# Binder design against a LacI/GalR-like sensor domain

The target is the transcriptional regulator LacI/GalR-like sensor domain-containing protein from Lachnospiraceae.

Target sequence: MGDVVEPESFQPTVLLTRHLIDQGMRRIGFLNENSRAYETMHDRFEGYLFAMRQAGIEPDPRLVKSDIGGEFYDPGNFERIVESYTVLPEAVVCGNDEIAKYLTQALRRKGIRVPEDVAVTGFDNDEEGMLDPFFTTVNVDVKWLGKRMVQCFLWRMAHPAAPYEKIVVSGEVIIRKSSIKHK

Starting minibinder sequence: MRKREQVKEAIEDFVQLLKYVKKNGANPELIELAKEIFEILMRLAKDYDDEEMKEVKKEAKEGLEEIE

In silico complex, binder last:
């Protein structure tokens, strides 16, 4: 137990999920490597749950896939995840952009279109600065986060007896093509 | 600035912090904070495996081990 510096995860994921709901989507899934492994990953799952329930939508447990062990990024794993959807979700909130990328590739290999058939959101803004970014995401300002980590550490060195602090660096939701369904 | 460069810079700053801590000493609470920072940075850098990134990740890991 001690000081923590981390990117904000709960509220941006609430907003991502609301963005999908506001477009009329109801069958919204969640996909993450292991939501229990890290505080921020748990908070993203909780944000998804909160948004769904606040909108009066009970999450379908068949669409929630969040404790996939072993070699999660194995190429066949995402194909098995897609095959496990007995009813296709209208959207999937992914724990991060890499998961969103692999899920999208697996969906497309099955002839399922993103976003037209399944909308997809991520987290981290891995596509920042790239030509033609695709994924709706949450920006993690890593330079600022790193600065705050160093500052927190130096402050703790100078104030060893101070109460512990949790510093949450906010991130901007960025809406892109992967989550916009045209009517 | 590309996300990769932001991540690399954050890890480089952390490496410099670890060198400062080694020179001046650390207590168990500072060591635990350094471990938390390291884990977050490694997760942010999970997808970057080029030689420069591998080197800074290695420096961060070695720096952390040296203050433990």
């Amino acid at each position: 137990m001690g000081d923590v510096v981390e990117p904000e995860s709960f509220q941006p994921t609430v907003l991502l999920t609301r963005h999908l709901i506001d477009q009329g989507m109801r069958r919204i899934g969640f996909l993450n490597e292991n939501s229990r492994a890290y505080e921020t990953m748990h908070d993203r799952f909780e944000g998804y749950l909160f948004a769904m329930r606040q909108a009066g939508i009970e999450p379908d447990p068949r669409l929630v896939k969040s404790d996939i062990g072993g070699e999660f990024y194995d190429p066949g794993n995402f194909e098995r995840i897609v095959e496990s959807y007995t009813v296709l979700p209208e959207a999937v909130v992914c724990g991060n952009d890499e998961i969103a990328k692999y899920l999208t590739q697996a969906l497309r290999r099955k002839g399922i279109r993103v976003p037209e058939d399944v909308a997809v959101t991520g987290f981290d803004n891995d596509e920042e600065g790239m030509l033609d970014p695709f994924f709706t995401t949450v920006n993690v300002d890593v330079k600022w986060l790193g600065k705050r980590m160093v500052q927190c550490f130096l402050w703790r060195m100078a104030h060893p007896a101070a109460p512990y602090e949790k510093i949450v660096v906010s991130g901007e939701v960025i809406i892109r093509k992967s989550s916009i369904k045209h009517k | 600035m590309r996300k990769r460069e932001q991540v690399k810079e954050a890890i480089e700053d952390f490496v410099q912090l670890l060198k400062y801590v080694k020179k001046n000493g650390a207590n168990p609470e500072l060591i635990e904070l350094a471990k938390e920072i390291f884990e977050i940075l490694m997760r942010l850098a999970k997808d970057y495996d080029d030689e420069e990134m591998k080197e800074v990740k290695k420096e961060a890991k070695e720096g952390l081990e040296e203050i433990e």

All structures and binding outcomes described here are computed predictions, not measurements.

## Binder helix 2 and the following loop

Trial 1 makes the binder swap D47→K, in a loop with no assignable contacts because the starting design cannot be reliably placed on the target. The variant ranks far higher and becomes the baseline. K47 lies against target E98 and D126 and forms salt bridges with D124 and D126. This acidic patch probably repels aspartate and attracts lysine.

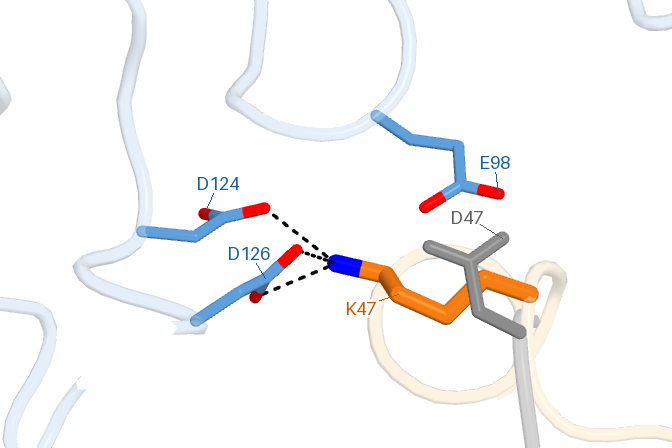
D47→K near target E98, D124 and D126, with the old side chain in gray, the new one in orange and target residues in blue. These views use one predicted model apiece and draw its polar contacts as dashes; a bond that most other predictions lack is treated as absent in the text.

Trial 2 tests L30→V + R43→K in helix 2, where L30 touches target F153, R156 and M157, and R43 touches target Y38. Predicted binding is much weaker. Both new residues keep the same partners, so the contacts do not explain the loss.

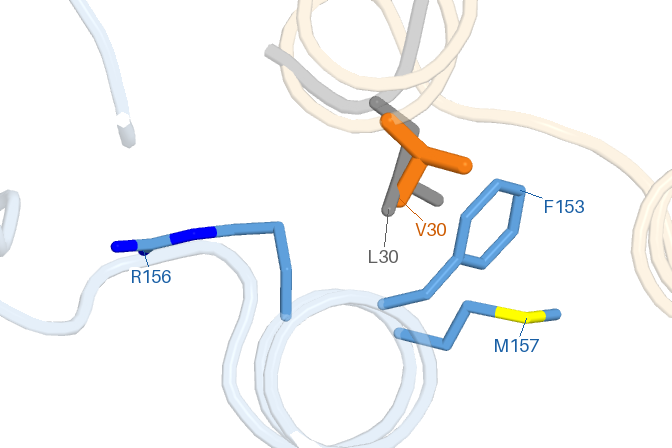
L30→V beside target F153, R156 and M157.

Trial 3, R43→E + K47→E, alters the residues facing target Y38 and the acidic patch. The variant ranks far lower and has no reliable placement. Repulsion of E47 by the patch would fit trial 1, although E43 may contribute.

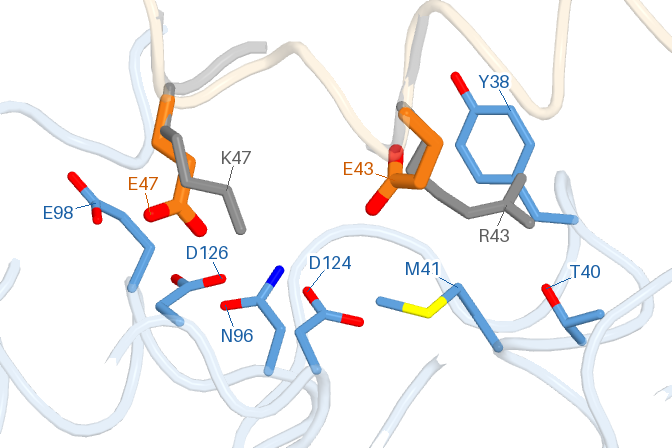
R43→E + K47→E laid onto the baseline pose, near target Y38, E98, D124 and D126.

Trial 4 combines L41→M + K47→E, replacing a helix 2 leucine that rests on target M149 and the salt-bridging lysine. It comes out far behind in the prediction. The binding position is again uncertain, as with every acidic residue tried at 47, so the methionine cannot be judged separately.

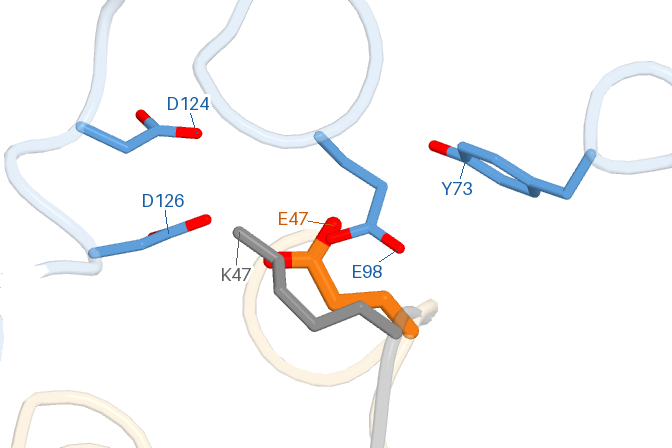
K47→E near target Y73, E98, D124 and D126.

## Binder helix 1

Trial 5, Y20→F, removes the hydroxyl from a ring touching target M157. The ranking is essentially unchanged, and the baseline keeps Y20. F20 makes the same contact, suggesting that the hydroxyl adds little.

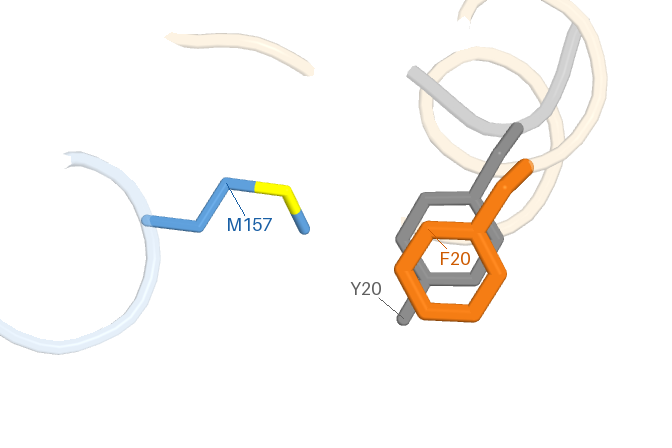
Y20→F beside target M157.

Trial 6 is Q6→L. The glutamine touches target V142 and hydrogen-bonds to E128 and the backbone of V142 and K143. The swap is predicted to diminish binding sharply. No dependable pose remains, probably because leucine cannot supply the amide's hydrogen bonds.

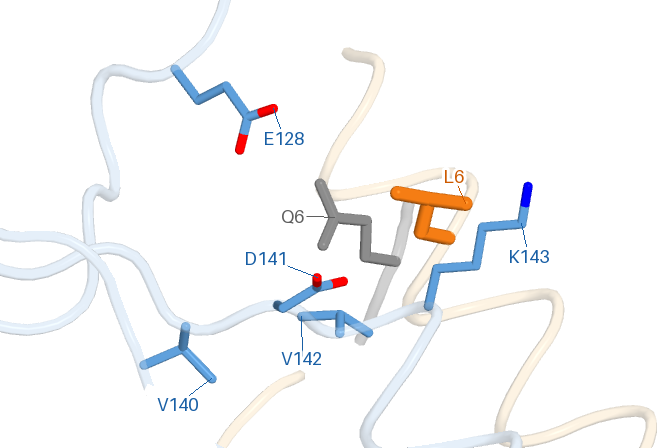
Q6→L near target E128, V142 and K143.

## Helix 2 near target Y38 and Y73

Trial 7 introduces E39→R + K46→R. E39 has no consistent target partner, while K46 touches target Y73 and forms a salt bridge with E33. The modelled interface improves, and both swaps enter the baseline. R39 grazes target Y38, R46 keeps Y73 but pairs with E98, and binder K3 gains contact with target E128. The new salt bridge or the added positive charge may help, but neither swap is tested alone.

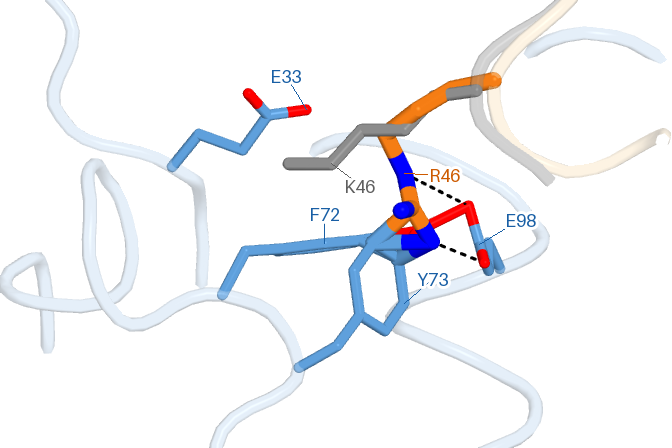
K46→R among target E33, F72, Y73 and E98.

## The binder's N-terminus and both helices

Trial 8 tests R2→A + L17→G. R2, in the N-terminal loop, touches target G129 and M130 and hydrogen-bonds to the G129 backbone. L17, in helix 1, covers target V150, F153 and L154. The variant ranks far lower. A2 has no lasting contact, and G17 only brushes F153. Glycine likely costs both hydrophobic burial and helix stability, though its share of the loss is unknown.

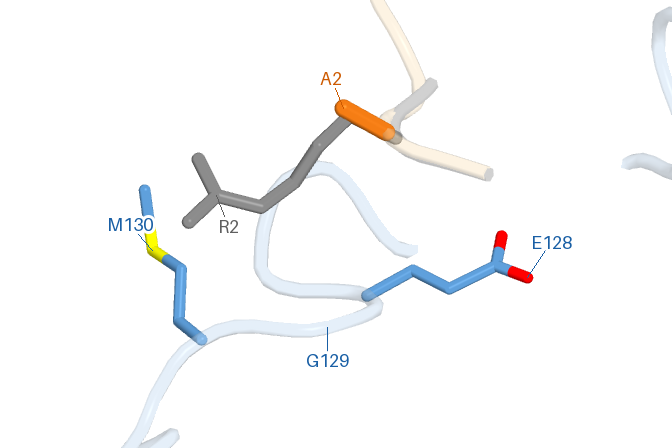
R2→A near target E128, G129 and M130.

Trial 9 makes M1→K + R43→D. M1 skims target E128, while R43 touches target Y38 and sits near the like charge of target R44. The modelled interface deteriorates greatly. K1 finds no regular partner, D43 retains only marginal contact with Y38, and binder R2 loses its contacts. Relieving the like-charge pairing appears not to offset these losses.

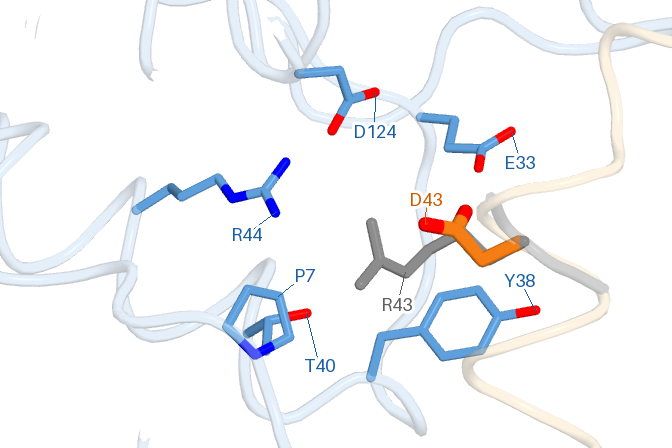
R43→D near target E33, Y38, R44 and D124.

Trial 10, R2→D + Q6→W, changes the residues hydrogen-bonded to target G129 and to E128, V142 and K143, respectively. The variant is predicted to bind much more weakly. D2 has no stable contact, and W6 leans on V142 and K143 without the hydrogen bonds. As in trial 6, nonpolar bulk seems a poor substitute for the amide, and D2 may also be repelled by nearby acidic residues.

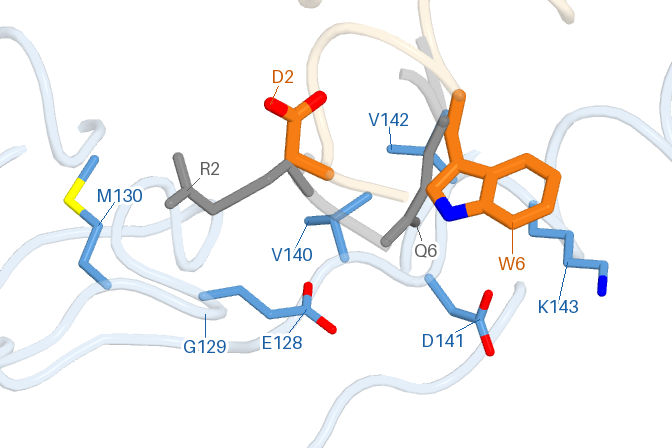
R2→D + Q6→W near target E128, G129, M130, V142 and K143.

Trial 11 pairs M1→L + R46→W, replacing the light contact with target E128 and the arginine that meets target Y73 and E98. It ranks far below the baseline. L1 makes no persistent contact, and W46 touches target R36 and Y73 but cannot form the salt bridge. That loss may matter, as may the hydrogen bonds lost from binder R2 to G129 and from binder Q6 to E128.

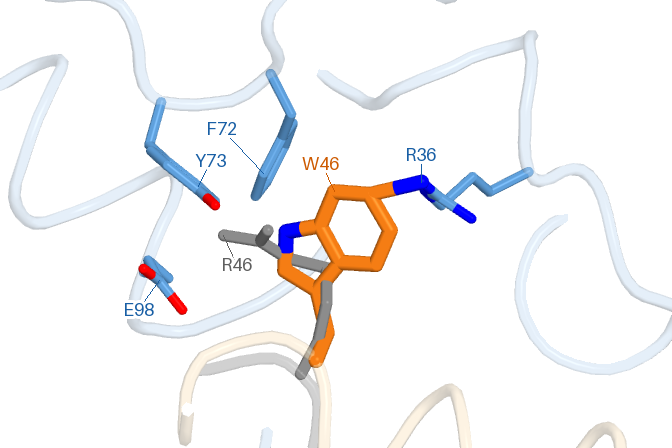
R46→W among target R36, F72, Y73 and E98.

Trial 12 tests R2→S + L33→Q. R2 engages target G129 and M130, and L33, in helix 2, touches target D3, C152 and F153. The prediction is about level, and the baseline stands. S2 grazes target E128, Q33 keeps only F153, and binder E9 gains a salt bridge with target K143, which may compensate. R2 thus appears replaceable, pointing toward the partner swaps as the larger costs in trials 8 and 10.

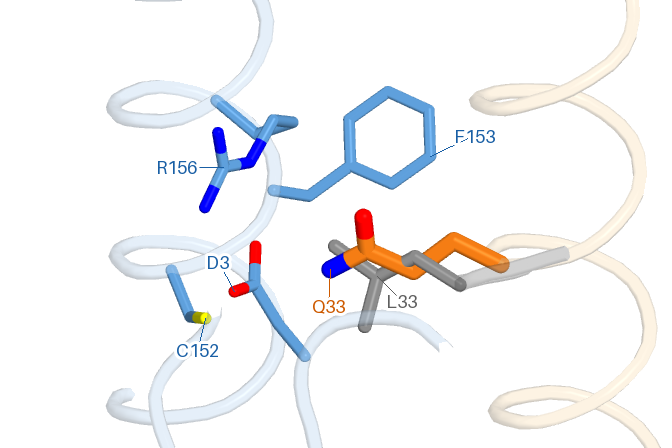
L33→Q near target D3, C152, F153 and R156.

## Helix 2 and neighbouring positions

Trial 13 makes I37→L + L41→A, at two helix 2 residues resting on target M149. Predicted binding drops steeply. L37 reaches both M149 and F153, but A41 no longer holds any contact. Alanine is plausibly too short to cover the methionine, although the swaps are not separated.

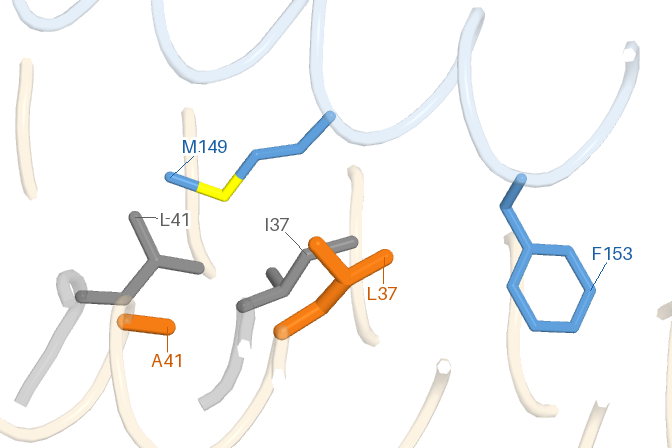
I37→L + L41→A beside target M149 and F153.

Trial 14, Q6→K + L41→E, replaces the hydrogen-bonding glutamine and the leucine on target M149. The variant comes out behind in the prediction. K6 touches target V142 and forms a salt bridge with E128, but lacks the backbone hydrogen bonds. E41 still meets M149, placing a charge against a nonpolar side chain. Either change could account for the decline.

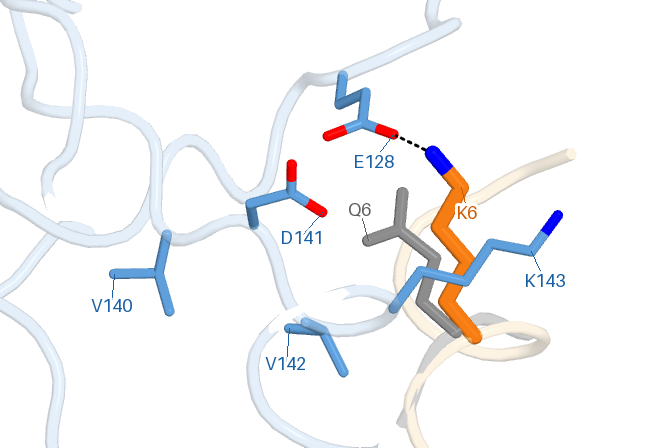
Q6→K near target E128, V142 and K143.

Trial 15 is Y48→G, at a loop residue in only slight contact with target D126. The variant ranks far lower. G48 has no sustained contact, binder R2 loses G129, and binder Q6 loses its hydrogen bond to the V142 backbone. The small direct contact hardly explains this; the tyrosine may instead steady the loop that presents K47.

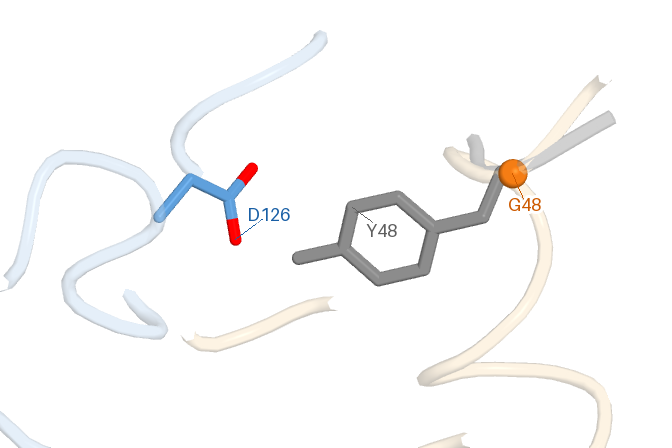
Y48→G near target D126.

Trial 16 tests E36→R + L44→Y in helix 2. E36 lies near the like charge of target E6, and L44 only loosely meets target D124, V140, V142 and L145. The pair is predicted to boost binding, and both swaps are kept. R36 touches target G2 and hydrogen-bonds to the D3 backbone, while Y44 sits against D124, V140 and V142 and hydrogen-bonds to D124. Relieved repulsion and a better-filled, partly polar site are both plausible reasons.

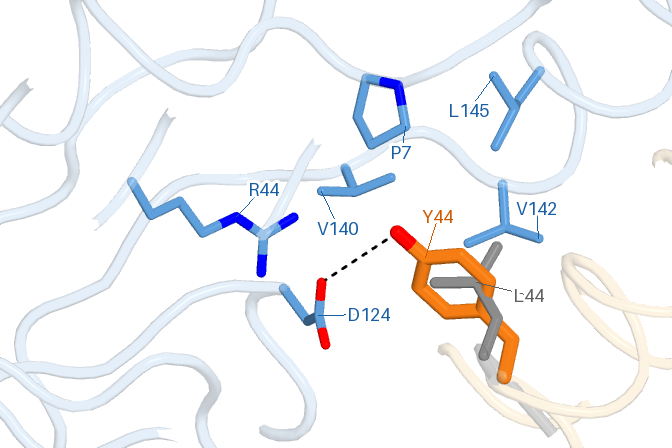
L44→Y among target D124, V140, V142 and L145.

## The resulting complex

The best design, from trial 16, carries E36→R + E39→R + L44→Y + K46→R + D47→K. It ranks far higher than the start and has a confidently predicted interface.

Final sequence: MRKREQVKEAIEDFVQLLKYVKKNGANPELIELAKRIFRILMRYARKYDDEEMKEVKKEAKEGLEEIE

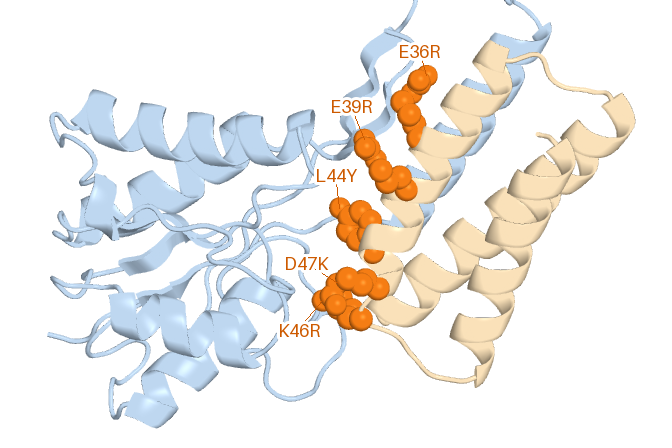
The final complex, with the target in pale blue, the binder in pale orange and side chains that differ from the start as orange spheres.

## What this target wants from a binder

The predictions favor positive charge facing the target's acidic residues. Binder K47, at target E98 and D126, has the clearest support. In the final model, binder R46 also pairs with target E98, R43 with E33, and K3 with E128. Arginines at 36 and 39 are favored, though only as members of paired swaps.

Polar anchors come out ahead around target V142. Binder Q6 hydrogen-bonds to E128 and the V142 backbone, and every replacement tried ranks lower. Y44 offers a ring for target V140 and V142 and a hydroxyl for D124.

The target helix bearing M149, V150, F153, L154 and M157 appears to prefer substantial hydrophobic side chains, supplied by binder L17, Y20, L30, I37 and L41. Phenylalanine serves about as well at 20, and the combination of serine at 2 and glutamine at 33 is tolerated.

The predictions disfavor an acidic residue at 47, leucine at 6 and glycine at 48. Paired swaps also caution against shrinking residues 17, 30 or 41, placing a charge at 41, replacing R43, or putting tryptophan at 6 or 46.